# Reshaping a nanobody against a Clostridium helix-turn-helix regulator

The starting design is a nanobody (VHH) of 126 residues, modelled against a helix-turn-helix transcriptional regulator from Clostridium.

Target sequence: MKERVNLADNLRMYRAKNRLSQRELASISGISHRTIVDAEKSIKHRLSFERVLKLAEALDITLETLIVEKF

Starting nanobody: QVQLVESGGGLVQAGGSLRLSCAASGRTSSVRSYGWFRQAQGKEREFVATIFLLSGGTYYTNSVKGRFTISRDDATNTVYLQMNSLKPEDTAIYYCAAKVSSTGGTNLGPEGYDYWGQGTQVTVSS

Co-folded model of the target and the binder:
Amino acid sequence: MKERVNLADNLRMYRAKNRLSQRELASISGISHRTIVDAEKSIKHRLSFERVLKLAEALDITLETLIVEKF
Amino acid sequence: QVQLVESGGGLVQAGGSLRLSCAASGRTSSVRSYGWFRQAQGKEREFVATIFLLSGGTYYTNSVKGRFTISRDDATNTVYLQMNSLKPEDTAIYYCAAKVSSTGGTNLGPEGYDYWGQGTQVTVSS
Repeated sequence: MKERVNLADNLRMYRAKNRLSQRELASISGISHRTIVDAEKSIKHRLSFERVLKLAEALDITLETLIVEKF
Repeated sequence: QVQLVESGGGLVQAGGSLRLSCAASGRTSSVRSYGWFRQAQGKEREFVATIFLLSGGTYYTNSVKGRFTISRDDATNTVYLQMNSLKPEDTAIYYCAAKVSSTGGTNLGPEGYDYWGQGTQVTVSS
């Protein structure tokens, strides 16, 4: 059984790889700090397509890399 | 292929200001972000600032926050670095750089940038 990697997991992993705080990611992406905190906790992970694109840009990854769930 | 040409460097007194320009030409539609880096004599090239083209977001190294502002004029494909309250420690060659490829989540270091200008000297006298 393979563990599932979701958007919240990818967001945390790639933010750490870029050595960015949640507040720094907020500044780069133009997305509120609270929204990023909630997305990483999966509390409010219904991000608009535009927001996901901005996060992928800020994390220096493709959209596909950020949103693809992997086992 | 992206070409980058920096200008606006020079000699300035501490506390003064300079605005650097980076004219981008070529296949600029593929650029994801522009950055400024600097290299002081005897030191490694270090990150200064970046601007992300989709979000318009900016990011700065800690030592320049509040003093430097990166911006871009979309009409002319020119990237600026407004440098205020300059200090002798800001003395360096300043390089403009462009990122066109995602690097799989590498940091904002120079390895993540695909195209570079030749640099412009900034010298801040005490």

Residues are numbered sequentially along each chain, without an antibody numbering scheme. The structures are models, and every effect on binding comes from a computed assessment of the interface rather than an experiment.

The nanobody's CDR2 lies against two helical stretches of the target, one around Ile28 and the other around Glu57. Its Phe52, Leu54 and Tyr59 supply nonpolar contact, while Ser55 hydrogen-bonds to the target's Glu57 and Ile28 backbone. CDR3 meets a neighbouring target loop, where the binder's Lys99 forms a salt bridge with Asp60 and residues 103 to 105 add hydrogen bonds to that same aspartate. From CDR1, Arg32 reaches the backbone of the target's Ile61.

Each step makes one or two substitutions in the incumbent, the best design so far, and is compared with it.

## Step 1: G57V

G57V is predicted to diminish binding. The binder's Gly57, in CDR2, only grazes the target's Ser27 and Ile28, and with valine there the model finds no reliable placement for the nanobody. A branched, wholly nonpolar side chain may sit poorly beside the target's serines and backbone. The starting design remains the incumbent.

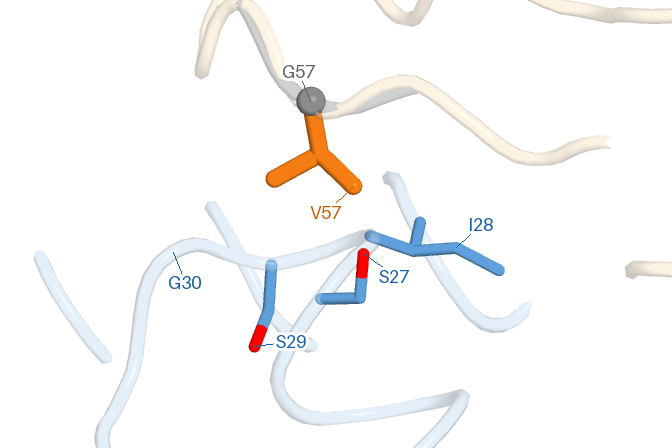
G57V overlaid on the earlier pose near target Ser27, Ile28 and Ser29, with the old side chain gray, the new one orange and target residues blue. The close-ups each come from a single predicted structure, whose polar contacts are dashed; a bond that most other predictions lack is treated as absent in the text.

## Step 2: S55D and G57W

The variant with S55D and G57W scores below the incumbent and is dropped. The binder's Ser55 hydrogen-bonds to the target's Glu57, so an aspartate would bring two negative charges together. Tryptophan, meanwhile, puts a bulky ring where glycine had no side chain. Either could explain why the pose becomes uncertain.

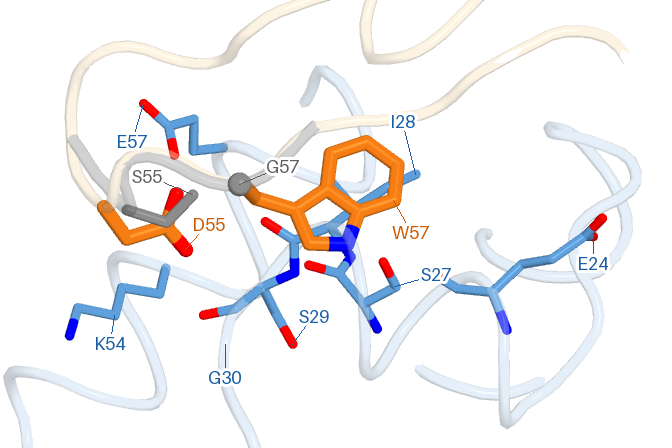
S55D and G57W overlaid on the earlier pose, with target Ile28, Ser29, Lys54 and Glu57.

## Step 3: L54H and N107S

Together, L54H and N107S are predicted to diminish binding, and neither is kept. The binder's Leu54 rests against the target's Leu53, Lys54 and Glu57, while Asn107 in CDR3 only brushes the target's Asn18. A polar, rigid histidine may fit that helix less well than leucine, but without a trustworthy pose the two effects cannot be separated.

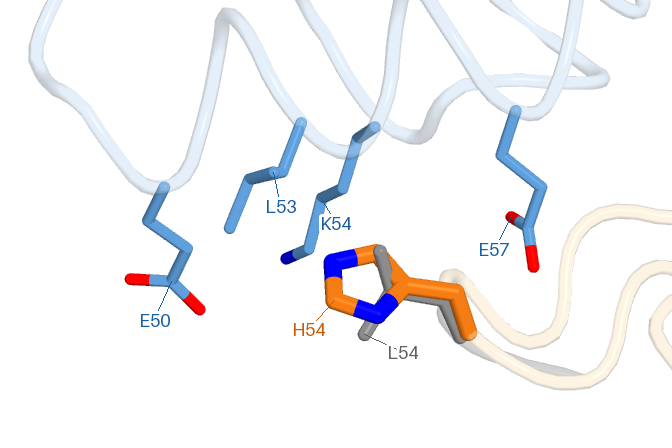
L54H overlaid on the earlier pose beside target Leu53, Lys54 and Glu57.

## Step 4: F52L and K99R

Combining F52L with K99R gives a design that scores below the incumbent, so both are discarded. Leucine removes the ring that lies against the target's Ile28, Glu57 and Ala58. Arginine preserves the charge facing the target's Asp60 but changes its reach and shape. Both look conservative, yet the resulting complex is too uncertain to interpret.

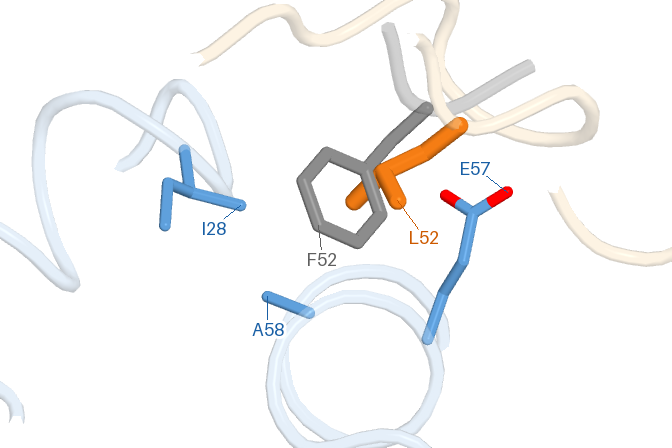
F52L with target Ile28, Glu57 and Ala58.

## Step 5: F52Y and S102L

F52Y and S102L together are predicted to boost binding. Tyr52 keeps the ring against the target's Ile28 and Glu57, though no longer against Ala58. In CDR3, Ser102 met only the target's Ile61, whereas leucine spreads across Asp60, Ile61 and Thr62. That broader cover may outweigh the loss of the binder's Arg32 hydrogen bond to Ile61, although neither substitution is tested alone. Both enter the new incumbent.

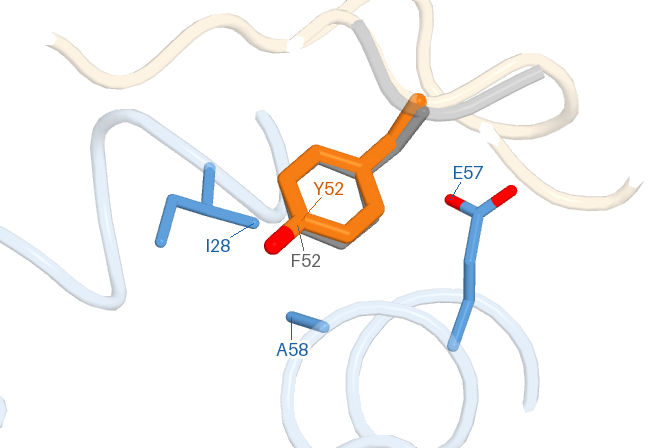
F52Y beside target Ile28, Glu57 and Ala58.

## Step 6: Y52F and T58P

With Y52F and T58P, the design scores below the incumbent and has no dependable pose. The binder's Thr58 makes a backbone hydrogen bond to the target's Ser27, and proline both lacks an amide hydrogen and restricts the backbone. That is a plausible cause, but the return to phenylalanine could contribute too. Tyr52 and Thr58 stay.

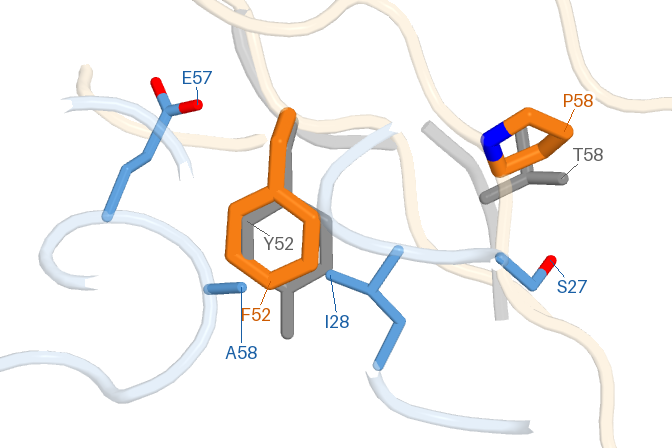
Y52F and T58P with target Ser27, Ile28, Glu57 and Ala58.

## Step 7: S101Y and L102I

S101Y with L102I leaves predicted binding essentially unchanged. Tyrosine at 101 skims the target's Asp60 just as serine did, and isoleucine at 102 covers the same Asp60, Ile61 and Thr62 as leucine. The loop seems to accept either aliphatic shape, while the added ring finds little to touch. The incumbent stands.

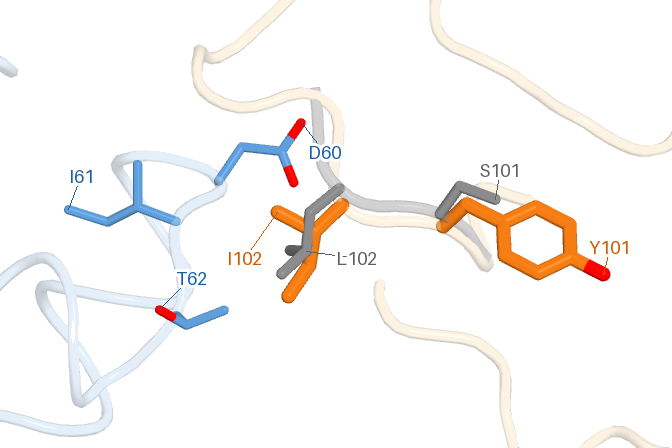
S101Y and L102I at the target loop of Asp60, Ile61 and Thr62.

## Step 8: T106V

T106V is predicted to diminish binding. The binder's Thr106 has only glancing contact with the target's Lys17 and Asn18, whereas valine nestles against Asn18 and Leu59 and makes a backbone hydrogen bond to Asn18. These contacts look favorable and do not explain the result. Threonine is retained.

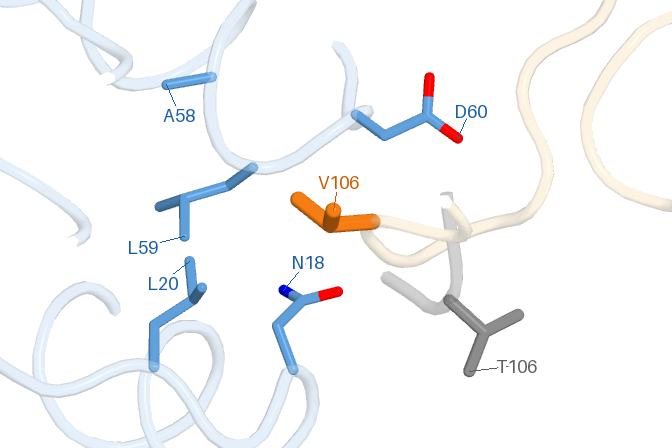
T106V near target Asn18 and Leu59, with the old binder overlaid on the new pose.

## Step 9: T58S

T58S scores about level with the incumbent. Serine keeps the hydroxyl and sheds a methyl group. The backbone hydrogen bond to the target's Ser27 gives way to faint contact with Ser27 and Ile28, which suggests that this bond matters little. The substitution is not adopted.

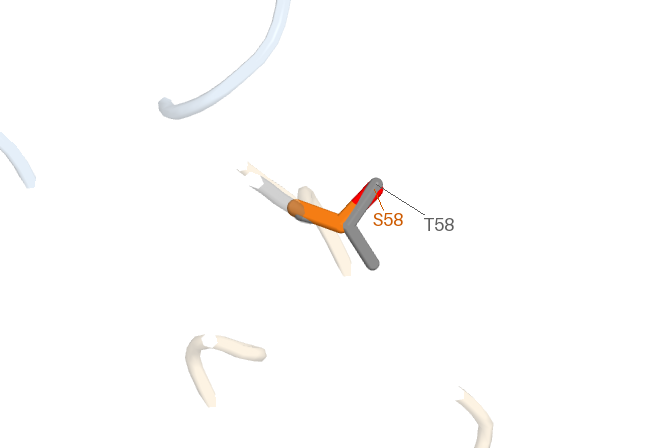
T58S, with no target residue close enough to be drawn.

## Step 10: K99T and T106L

The pairing of K99T and T106L is predicted to diminish binding sharply, and is set aside. Threonine at 99 cannot form the salt bridge with the target's Asp60, and leucine at 106 adds bulk near the target's Asn18. Losing the charge pair is a likely contributor, though no credible pose emerges to distinguish it from crowding.

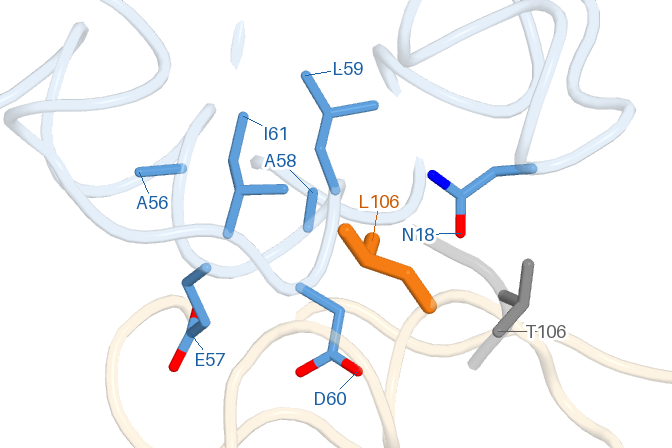
T106L overlaid on the earlier pose among target Asn18, Ala58, Leu59 and Asp60.

## Step 11: G57S and Y59F

A design carrying G57S and Y59F scores far below the incumbent. The binder's Tyr59 lies along the target's Leu20, Glu24 and Ile28, and in the incumbent also hydrogen-bonds to Glu24. Phenylalanine lacks the hydroxyl, while serine at 57 may alter how CDR2 bends. The placement becomes unreliable, leaving the cause open, and neither change is kept.

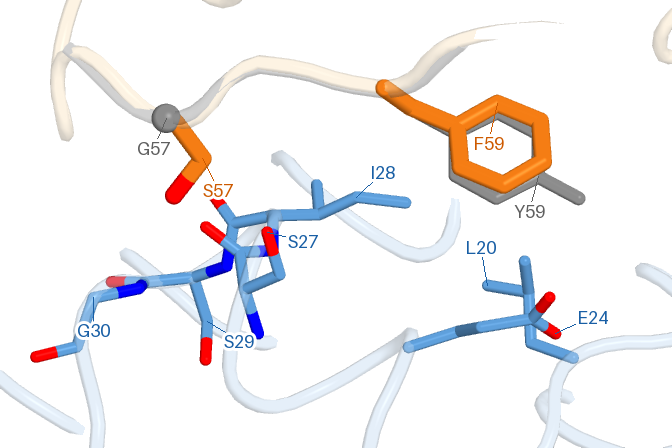
G57S and Y59F overlaid on the earlier pose, with target Leu20, Glu24, Ser27 and Ile28.

## Step 12: S55V

On its own, S55V is predicted to diminish binding greatly. The binder's Ser55 fits between the target's Ser29 and Lys54, hydrogen-bonding to Glu57 and the Ile28 backbone. Valine is bulkier and has no hydroxyl, and the model can no longer settle on a pose. The site appears to need a small polar side chain, and serine stays.

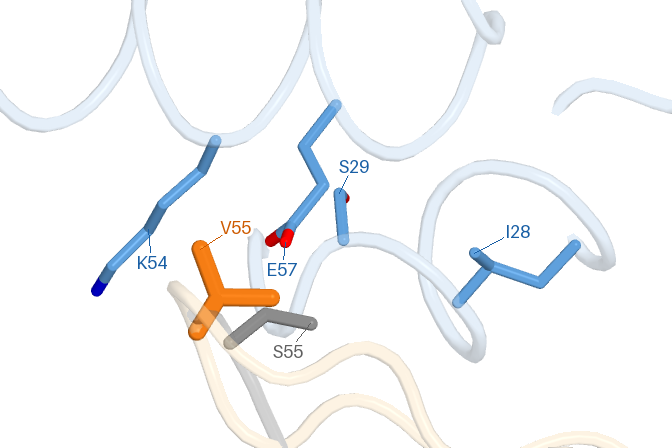
S55V with target Ile28, Ser29, Lys54 and Glu57.

## Step 13: Y52K and L102Q

Y52K plus L102Q scores far below the incumbent, which is retained. Lysine replaces the ring lying against the target's Ile28 and Glu57, and glutamine puts a polar amide where leucine covered the loop around Ile61. Giving up nonpolar surface in both CDRs may be why no convincing pose remains, even though lysine could in principle pair with Glu57.

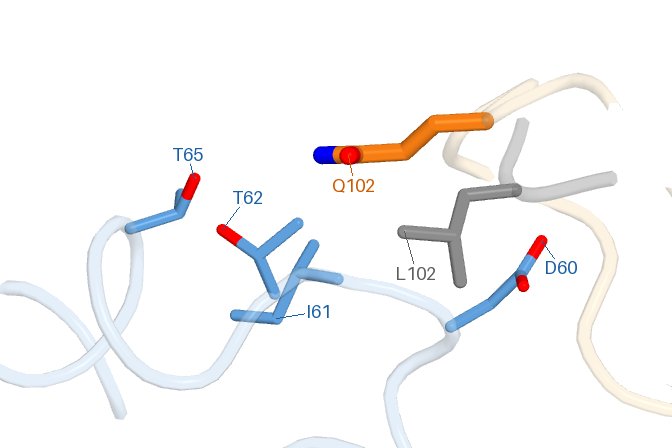
L102Q beside target Asp60, Ile61 and Thr62.

## Step 14: G57T and G105N

G57T with G105N is predicted to boost binding. Thr57 now leans on the target's Ser29. It resembles the valine of step 1 in shape, so its hydroxyl may suit this polar spot better, though the rest of the binder also differs. Asn105 gives up glycine's backbone hydrogen bond to the target's Asp60 and makes only light contacts.

The interface shifts around them. The binder's Gly104 and Thr106 gain hydrogen bonds to the target's Asn18 and Ala58 backbone, respectively, and Ser55 gains contact with the target's Leu53. Hydrogen bonds from the binder's Leu53, Ser55 and Tyr59 to the target's Glu57, Ile28 and Glu24, respectively, disappear. The benefit may lie in this overall rearrangement, and both substitutions are carried forward.

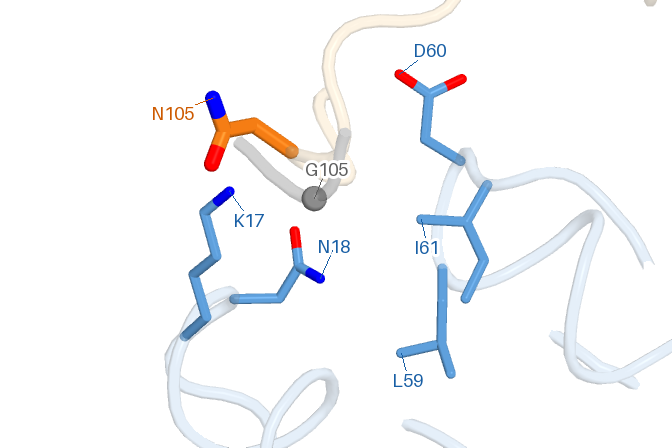
G105N among target Lys17, Asn18, Leu59 and Asp60.

## Step 15: T106V

Made in the current incumbent, T106V is predicted to boost binding. Thr106 here touches the target's Asn18 and Leu20, with side-chain hydrogen bonds to Asn18 and the Ala58 backbone. Valine forfeits those bonds, keeps the backbone bond to Asn18 and lies against Asn18 and Leu59.

Valine makes the same contacts as in step 8, where the result was the opposite, so they cannot explain the difference. Its value seems to depend on the substitutions added in step 14. Val106 joins the incumbent.

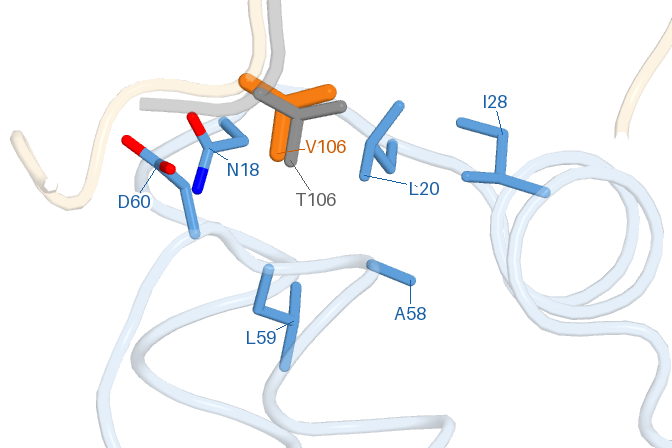
T106V with target Asn18, Leu20, Ala58 and Leu59.

## Step 16: R32D and Y52L

R32D and Y52L together score far below the incumbent and are rejected. The binder's Arg32 is now only marginally in contact with the target's Glu57, but aspartate would put a negative charge near an acidic patch. Leucine again removes the ring at 52. With the pose in doubt, repulsion and lost packing are both possible explanations.

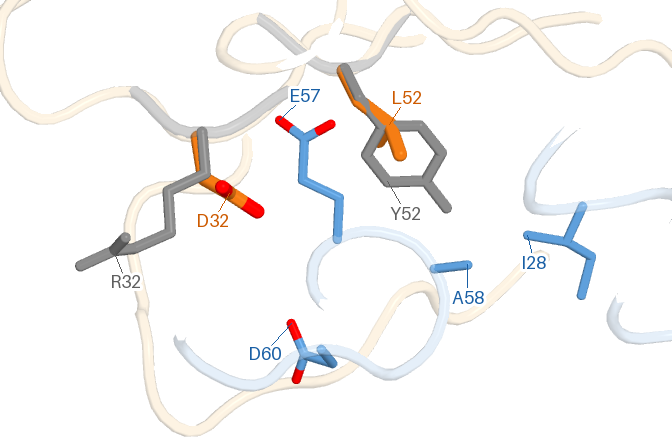
R32D and Y52L overlaid on the earlier pose, with target Ile28, Glu57 and Asp60.

## Step 17: S101R

S101R makes no appreciable difference to predicted binding. A positive charge near the target's Asp60 might seem useful, but arginine, like serine, hardly reaches it and forms no salt bridge. As with tyrosine in step 7, this side chain seems to sit outside the working interface. Ser101 stays.

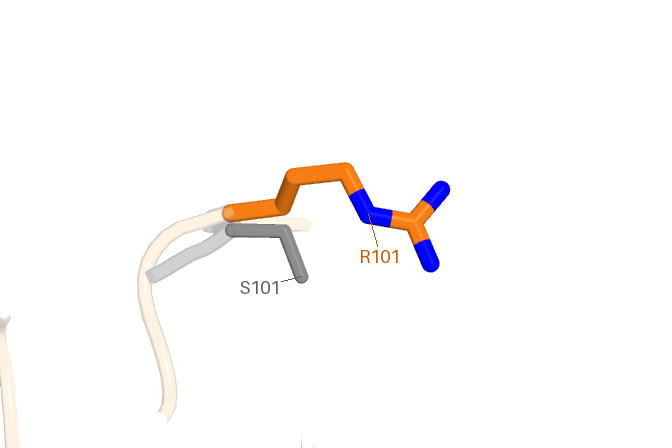
S101R, with no target residue near enough to be shown.

## Step 18: Y52N and L54Y

Introducing Y52N and L54Y is predicted to diminish binding steeply. Asparagine offers much less surface to the target's Ile28 and Glu57, while tyrosine needs more room than leucine beside the target's Leu53. An aromatic ring at 54 apparently does not make up for one lost at 52, though the uncertain pose allows no firmer reading. The incumbent is unchanged.

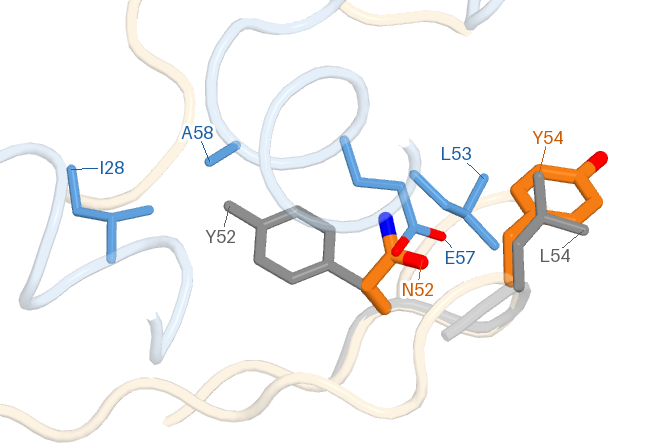
Y52N and L54Y overlaid on the earlier pose near target Ile28, Leu53 and Glu57.

## Step 19: L54G and L108F

The variant with L54G and L108F scores above the incumbent and replaces it. Gly54 loses leucine's contact with the target's Leu53 but keeps the backbone hydrogen bond to Glu57. In CDR3, Phe108 settles against the target's Ile28, which leucine scarcely reached, while the binder's Tyr52 loses contact with it. The new ring may cover Ile28 better, or glycine may let CDR2 relax; the pair does not reveal which.

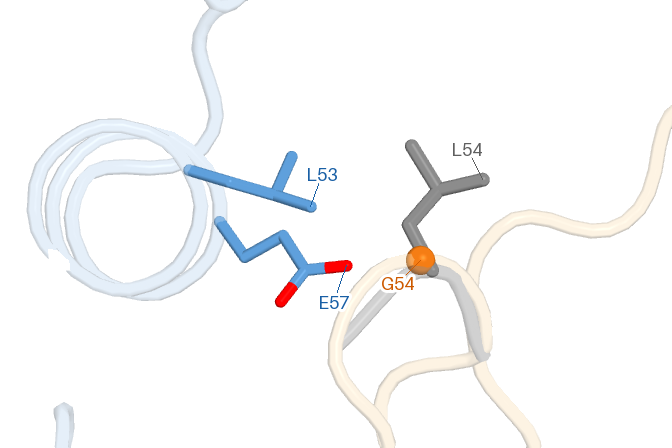
L54G beside target Leu53 and Glu57.

## The resulting design

The best design overall carries F52Y, L54G, G57T, S102L, G105N, T106V and L108F. It scores far above the starting nanobody, and its interface is predicted with confidence.

Final nanobody: QVQLVESGGGLVQAGGSLRLSCAASGRTSSVRSYGWFRQAQGKEREFVATIYLGSGTTYYTNSVKGRFTISRDDATNTVYLQMNSLKPEDTAIYYCAAKVSLTGNVNFGPEGYDYWGQGTQVTVSS

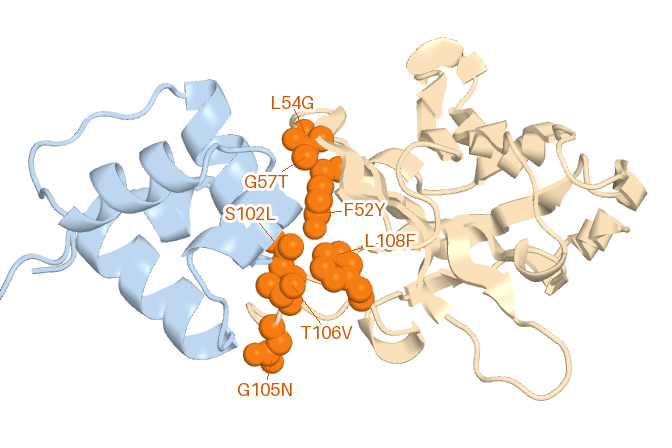
The whole final complex, with the target pale blue, the binder pale orange and side chains that differ from the start as orange spheres.

## What this target wants

The predictions favor a binder built around two acidic target residues. At Glu57, they favor a small hydroxyl side chain at binder position 55, with backbone hydrogen bonds from 54 and 55 and an aromatic ring at 52. Position 54 can do without a side chain. At Asp60, they favor Lys99 for the salt bridge, supported by hydrogen bonds from Thr103 and Gly104. Gly104, Asn105 and Val106 extend the polar network to the target's Lys17 and Asn18.

Packing surrounds these anchors. The final model has the binder's Tyr59 and Phe108 against the target's Ile28, and Thr57 against Ser29. Leucine or isoleucine at 102 suits the loop around Ile61, and valine at 106 meets Leu59, though it helps only with Thr57 and Asn105 present. Enlarging 101 or trimming 58 to serine offers no predicted gain.

The clearest substitutions to avoid are valine at 55 and, at least in the starting design, valine at 57. The predictions also disfavor nonaromatic residues at 52, replacing Lys99, proline at 58, removing the Tyr59 hydroxyl, rings at 54, glutamine at 102 and aspartate at 32 or 55. Those warnings are less certain, because each comes only from paired substitutions.